Student: The target is a transcriptional repressor from Algiphilus, possibly just one domain of it: MSKFASQASTGDHGGRAATAAIEAACDRRGVRLTPMRRAAYEEMLDHAAPISAYELLDRMQQSTGRRLAPPTVYRALEFLLDEGFVHRIESQNAFVVCEHPGERHESIYFVCRDCGASQEVHNTEVREALDAQAATLGFVPKRQVVEVYGSCAACAGAA

The starting design is a 75-residue minibinder: DPEFSPRFYRFYDIFYQYMRHQYEKFRKLSPDKFFEMMHEMFKYQQQLKQNGRDDEDEDEDLAAFQRMRQRFANQ

Computed backbone of the complex, before any changes:
């Protein structure tokens, strides 16, 4: 069964386990998971689907009952992106929480251009191929992200 | 001056439509003025990071953003 239209792994992270994982990662790295950074992350977990910065700001204002400025949300997003806790889906300009937050690994996102569904996949052969090419250039990868656009099984079958 | 920094363009791309769409007065700015406003907001955030305050000041962020809106609304 293809995940793209119906699987729960995209945007379906266990709330307490995911938050505990980034807390542990922050502790190991010596960085702070401030209340605002945590709130942004938890809001994205609760959304369970890719969320834009605009939607995130709106939802955080609703959940806290406070007015928030775009700089406040951006800094939280910047932190979560830089630490590898969330990923930006470039084609949608939207964000998803990573399945294995706090671990350095590659992520491959298959994105349905018809319905917007996405699925995160990890593949060591792809990572190794990219590492090998980077080595020939003298480039040191810090993070590998690949987006593959197409149609999920449900949307391709509906054509 | 980080005018062409990758971090600025990430900020710009993430918030372009929100800023243009949600704030009517920003929709009326010329492209050059809108770019300048976005760059100024980004520099505000960089200054907070340099001063060790990049993660704590929601009320100050809101006040600074509102002052910026007012300043560019008069252009």

What does the site look like?

Tutor: Target residues P70, P71 and Y74 form a largely nonpolar patch near A53 and Y54. Around it lie basic R67 and R75, polar T72, and acidic E78 and D82. All structures and binding effects we discuss are computed, not measured.

Student: Binder loop residue R53 grazes target R75. How does R53→W rate?

Tutor: Harmful to predicted binding. The tryptophan finds no steady partner, and the contacts don't explain the decline.

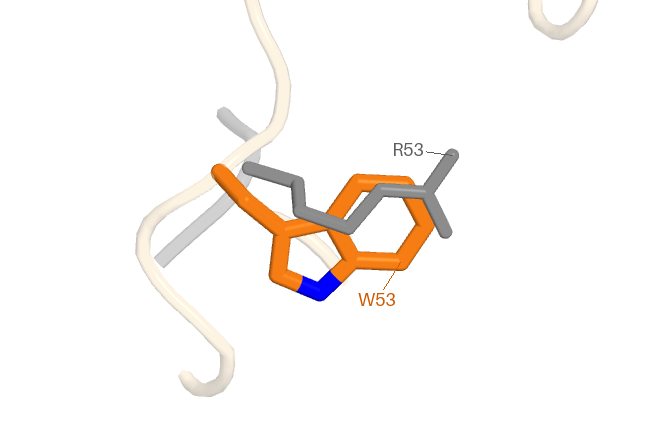
R53→W, with no target residue near enough to draw; close-ups show old side chains in gray, new ones in orange and target residues in blue. These views use one predicted model apiece and draw its polar contacts as dashes; the description keeps to bonds found in a majority of the models.

Student: Binder D55, in the same loop, rests against target T34. Is D55→T worth keeping?

Tutor: Not especially; predicted binding barely changes. Threonine only brushes target R37, suggesting that the T34 contact contributes little.

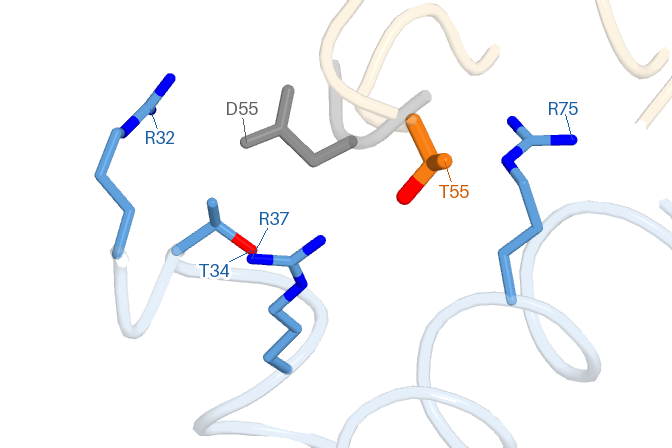
D55→T with target R32, T34, R37 and R75.

Student: Binder loop residue Y23 lightly touches target P70. What is expected from Y23→R?

Tutor: It is expected to diminish binding. Arginine lies against target Y54, but the binder sits differently, so the cause may extend beyond one contact.

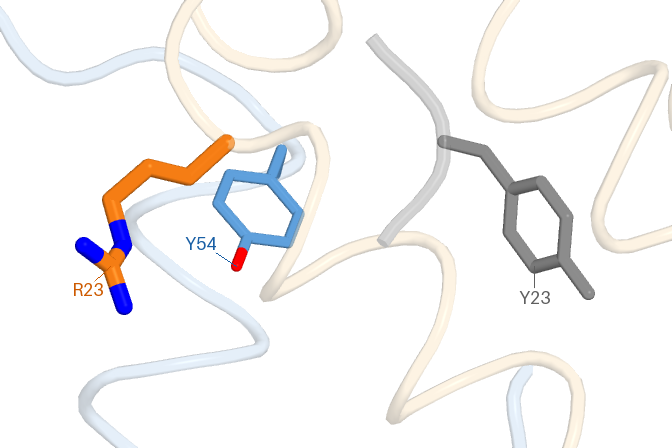
Y23→R near target Y54, with the old binder laid onto the new pose.

Student: Binder L48 in helix 2 grazes target R75. In helix 3, D61 hydrogen-bonds to target T72 and pairs with R75, while F65 covers A69, P70 and P71. What is the likely effect of L48→V + D61→E + F65→R?

Tutor: Likely a large loss in binding, with no reliable pose. Putting a charge against the prolines or lengthening the acid could be responsible, but neither is isolated.

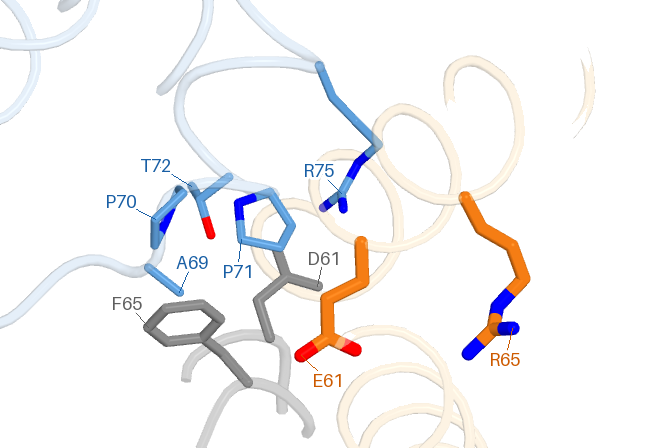
D61→E and F65→R laid onto the earlier pose, with target A69, P70, P71, T72 and R75.

Student: In binder helix 1, R10 forms salt bridges with target E78 and D82, and F15 contacts A53, P70 and Y74. Binder loop residue E56 skims target R75. Keep or drop R10→L + F15→R + E56→R?

Tutor: Drop it; predicted binding suffers badly, and no convincing complex forms. Arginine at 15 may suit the nonpolar patch poorly, though the other substitutions could contribute.

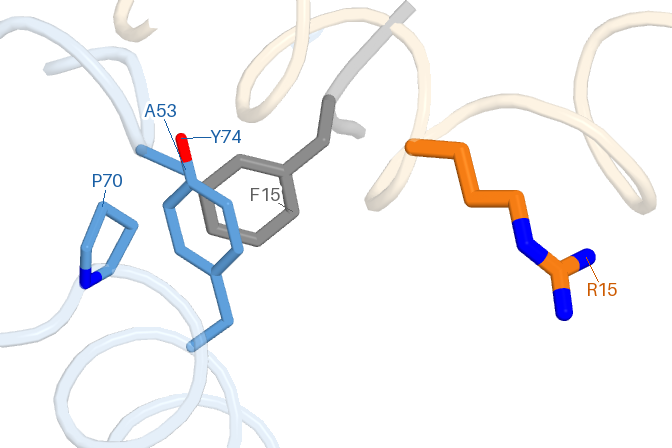
F15→R with target A53, P70 and Y74.

Student: How does R10→E rate, at the binder arginine that pairs with those two target acids?

Tutor: Harmful, most likely. Both salt bridges go, and glutamate only grazes target Y74, L81 and R88. A negative charge is probably unwelcome near E78 and D82.

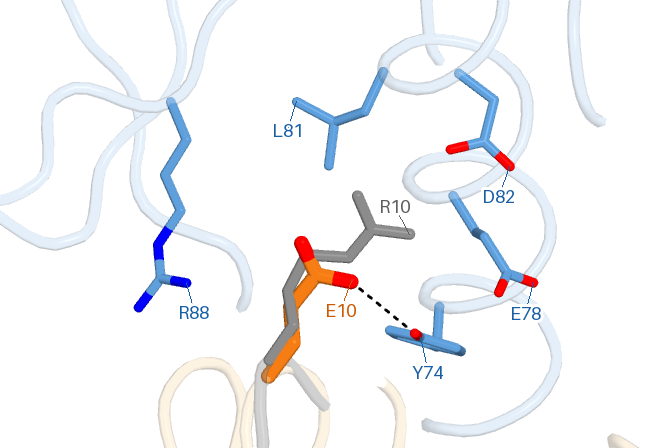
R10→E with target Y74, E78, L81, D82 and R88.

Student: Binder Y23 and L48 brush target P70 and R75 respectively, and D55 leans on T34. Is Y23→W + L48→D + D55→Y worth adopting?

Tutor: Not especially; computed binding stays about level. Binder D48 gains a salt bridge to target R75, Y55 skims that arginine, and W23 has no lasting contact. Binder Q45 and D54 lose their R75 contacts, so gains and losses may cancel.

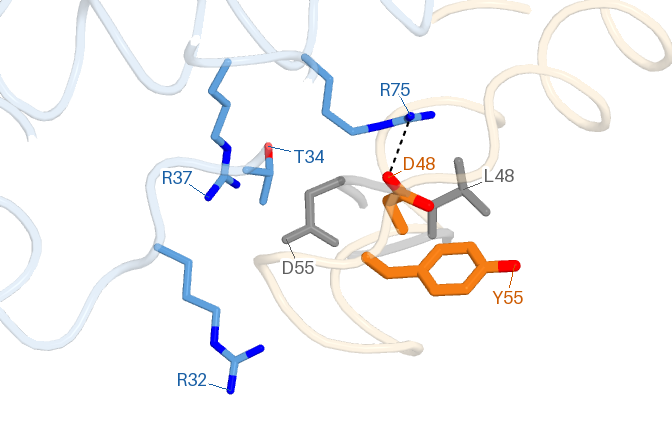
D55→Y and L48→D with target R32, T34, R37 and R75.

Student: Binder E58 in helix 3 lies against target M36 and L68. What should I expect from E58→N?

Tutor: It is expected to enhance binding, and becomes the working design. Asparagine keeps the L68 contact and hydrogen-bonds to target T72 and the backbone of R67 and A69. Its short amide can both donate and accept hydrogen bonds, which probably suits this loop. Binder E56 also gains contacts with target T34 and M36.

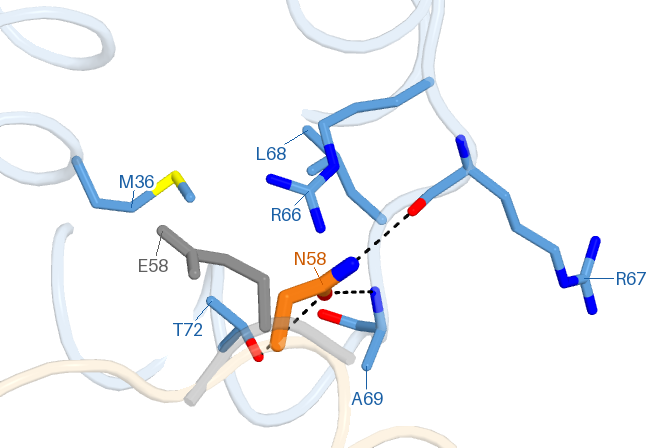
E58→N with target M36, R66, R67, L68, A69 and T72.

Student: Binder I14 in helix 1 touches target Y74, R88 and F95, Q45 in helix 2 meets R75, and N58 makes those hydrogen bonds. What does I14→Y + Q45→V + N58→H do?

Tutor: Likely a severe loss in binding, without a dependable pose. Tyrosine might crowd the interface, or histidine might disrupt the hydrogen bonds; the effects can't be separated.

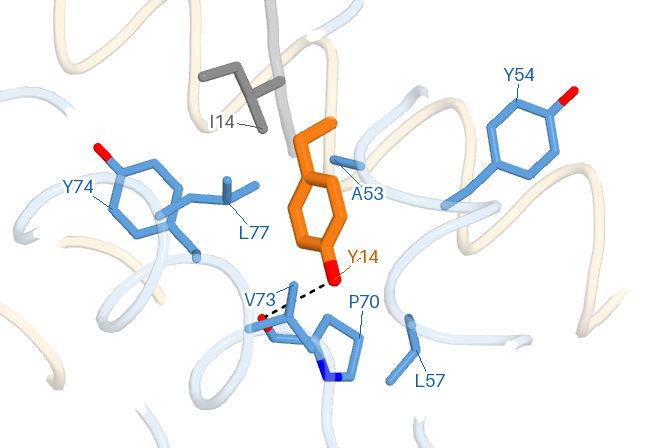
I14→Y with target A53, Y54, L57, P70, V73, Y74 and L77.

Student: Binder L48 grazes target R75, and loop residue D57 grazes T72 and R75. Keep or drop L48→M + D57→P?

Tutor: Drop it; predicted binding falls sharply, and the placement is uncertain. Such light contacts don't explain that, although proline could distort the approach to helix 3.

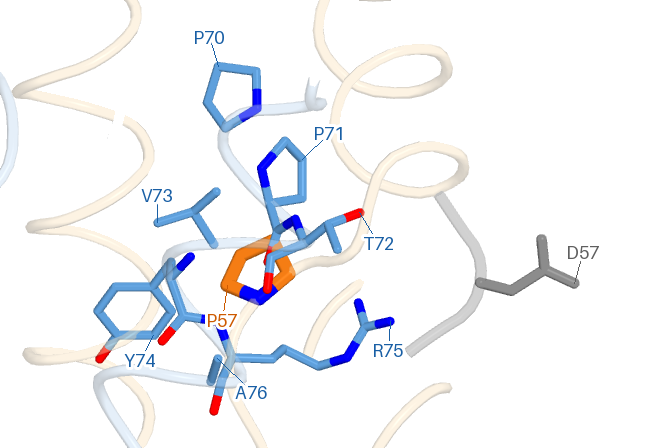
D57→P laid onto the earlier pose, with target residues P70 through A76.

Student: Binder F11 in helix 1 sits against target Y74, D55 now pairs with R32, and Q66 in helix 3 brushes R67. How does F11→Q + D55→H + Q66→N rate?

Tutor: Very harmful, most likely, with no trustworthy pose. Losing the aromatic contact or the salt bridge might matter, but neither is changed alone here.

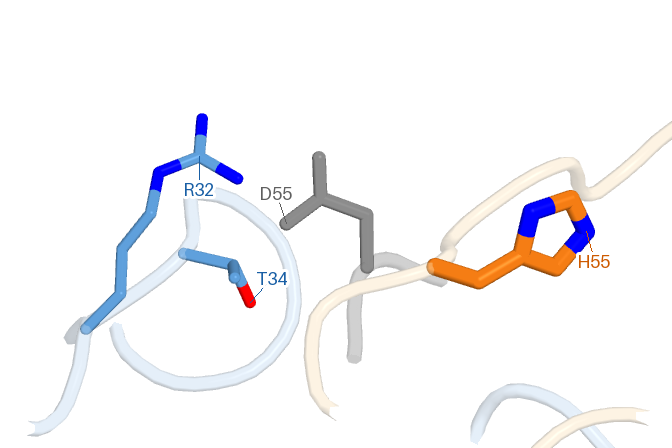
D55→H with target R32 and T34.

Student: With binder F11 on target Y74, D55 on R32, and N58 bonded to R67, A69 and T72, is F11→L + D55→V + N58→H worth adopting?

Tutor: No, predicted binding declines steeply, and no clear pose emerges. All three positions also change in earlier variants that fare badly, but always in company, so blame remains unassigned.

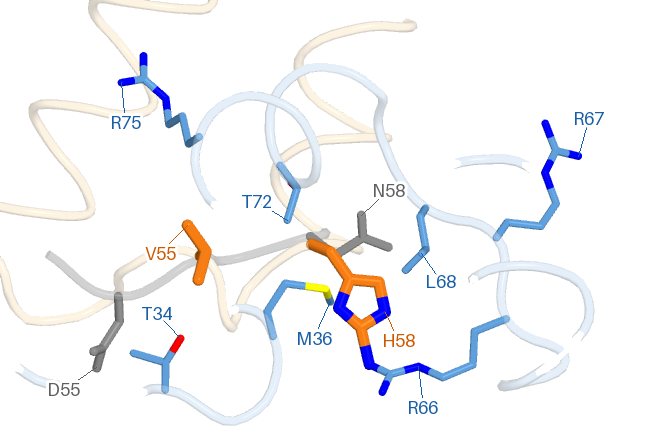
N58→H and D55→V with target T34, M36, R66, R67, L68, T72 and R75.

Student: Binder Q22 in helix 1 touches target Y54, and L62 in helix 3 touches R67 and A69. What is expected from Q22→E + L62→W?

Tutor: Binding is expected to improve, and both substitutions enter the working design. E22 has no stable contact, while W62 spans target R67, L68, A69 and P70. The broad ring plausibly covers this loop better than leucine, though the pair shares the credit.

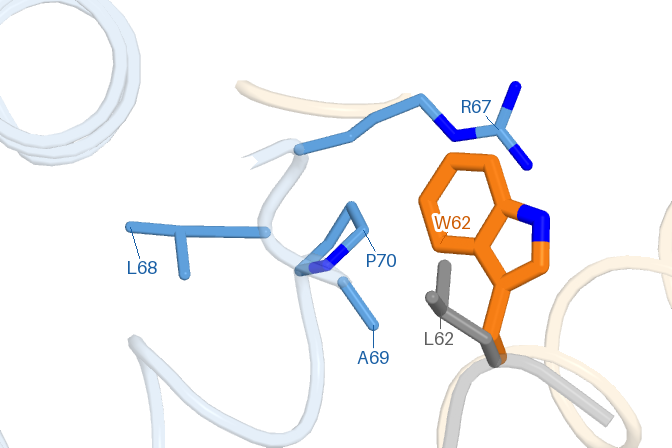
L62→W with target R67, L68, A69 and P70.

Student: Binder Y44 in helix 2 skims target P71 and R75, and loop residue D54 has a backbone hydrogen bond with R75. What is the likely effect of Y44→F + D54→N?

Tutor: Likely a large loss in binding, with no credible pose. These modest changes remove a hydroxyl and a negative charge near a basic surface, but the contacts leave the size of the loss unexplained.

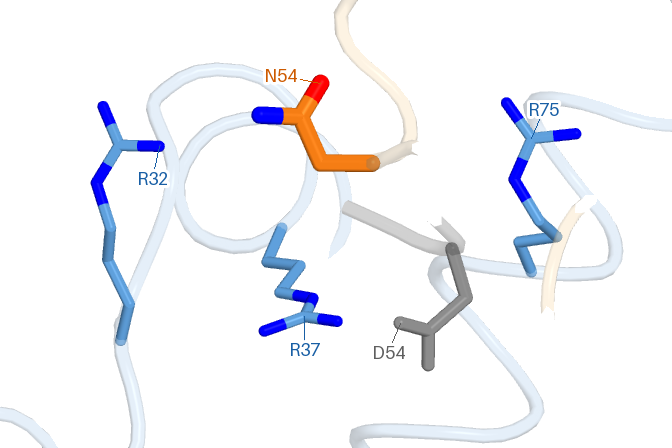
D54→N with target R32, R37 and R75.

Student: Binder D61 touches target P71, hydrogen-bonds to T72 and forms a salt bridge with R75. Keep or drop D61→L?

Tutor: Drop it; modelled binding suffers. Leucine lies against P71 and R75 but makes neither polar interaction, suggesting that nonpolar contact cannot replace them.

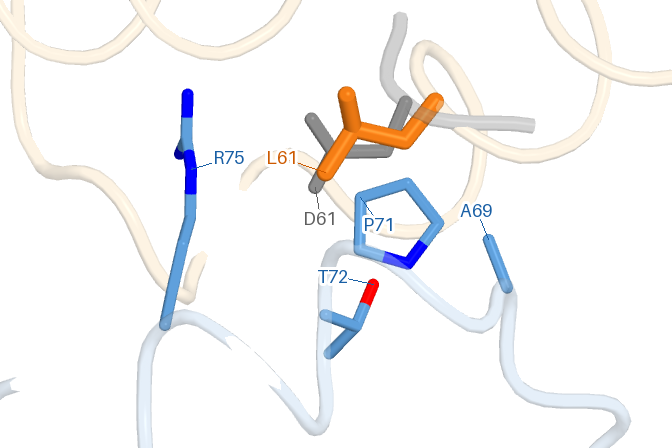
D61→L with target A69, P71, T72 and R75.

Student: Binder R7 in helix 1 pairs with target E78 and D82. How does R7→K rate?

Tutor: Neutral, most likely, so the working design keeps arginine. Lysine makes no steady contact, which implies that these salt bridges add little.

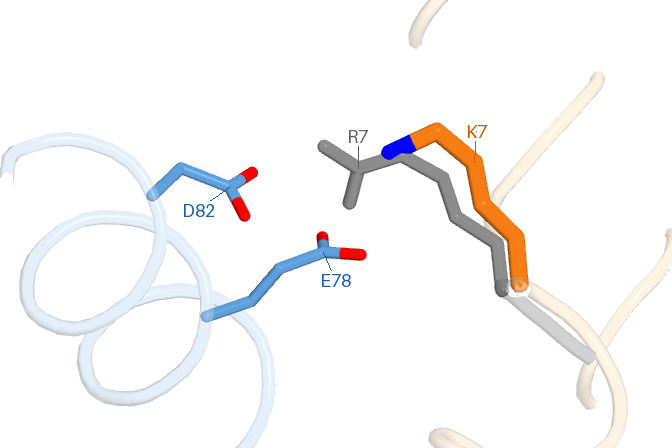
R7→K with target E78 and D82.

Student: Binder loop residue F4 has no lasting target contact. R10 pairs with target E78 and D82 and touches L81, while F15 covers P70, P71 and Y74. Is F4→D + R10→I + F15→M worth keeping?

Tutor: Yes, predicted binding improves, and this becomes the working design. D4 stays unengaged, I10 nestles against target Y74, R88 and F95, and M15 retains both prolines. Nonpolar packing at 10 may more than repay the lost salt bridges, though no substitution is isolated.

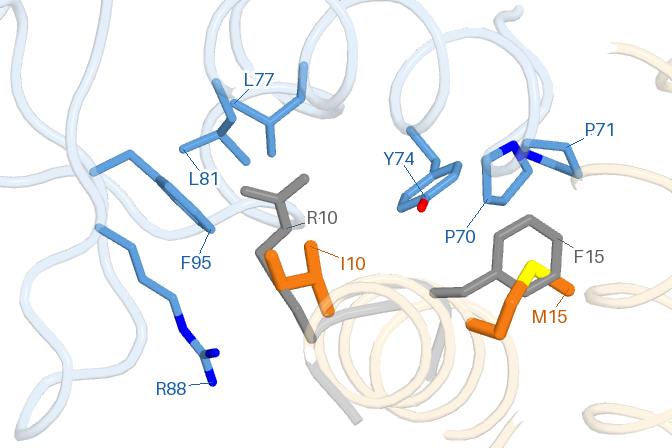
R10→I and F15→M, the old binder laid onto the new pose, with target P70, P71, Y74, L77, L81, R88 and F95.

Student: Which design is best overall?

Tutor: The one carrying F4→D + R10→I + F15→M + Q22→E + E58→N + L62→W. It has a confidently modelled interface and is predicted to bind far better than the start: DPEDSPRFYIFYDIMYQYMRHEYEKFRKLSPDKFFEMMHEMFKYQQQLKQNGRDDEDNDEDWAAFQRMRQRFANQ

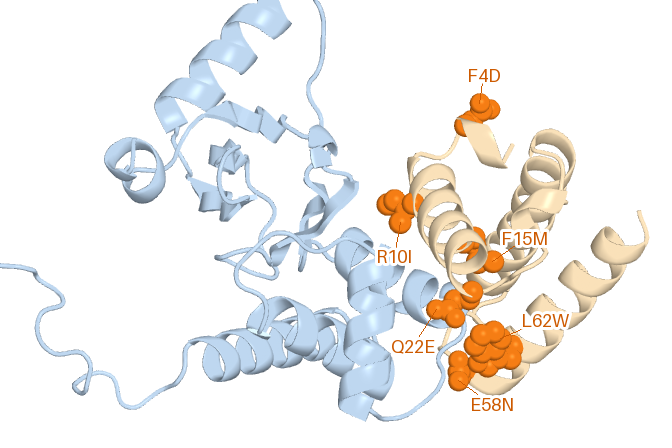
The final complex, with the target pale blue, the binder pale orange and side chains that differ from the start as orange spheres.

Student: So what does this target want from a binder?

Tutor: The predictions favor nonpolar side chains at binder positions 10, 11, 14 and 15, covering target P70, P71, Y74 and F95, with Y18 against target Y54. In helix 3 they favor asparagine at 58 to hydrogen-bond with the target backbone and T72, and aspartate at 61 for T72 and R75; single substitutions support both. Tryptophan at 62, over the target's R67 to A69 loop, also looks useful. Binder D55 and E56 pair with nearby target arginines, though an added salt bridge need not improve predicted binding.

The predictions argue against an acid at binder position 10, leucine at 61, arginine at 23 and tryptophan at 53. Arginine at 15 or 65, proline at 57 and histidine at 58 also deserve caution, although that evidence comes only from combined substitutions.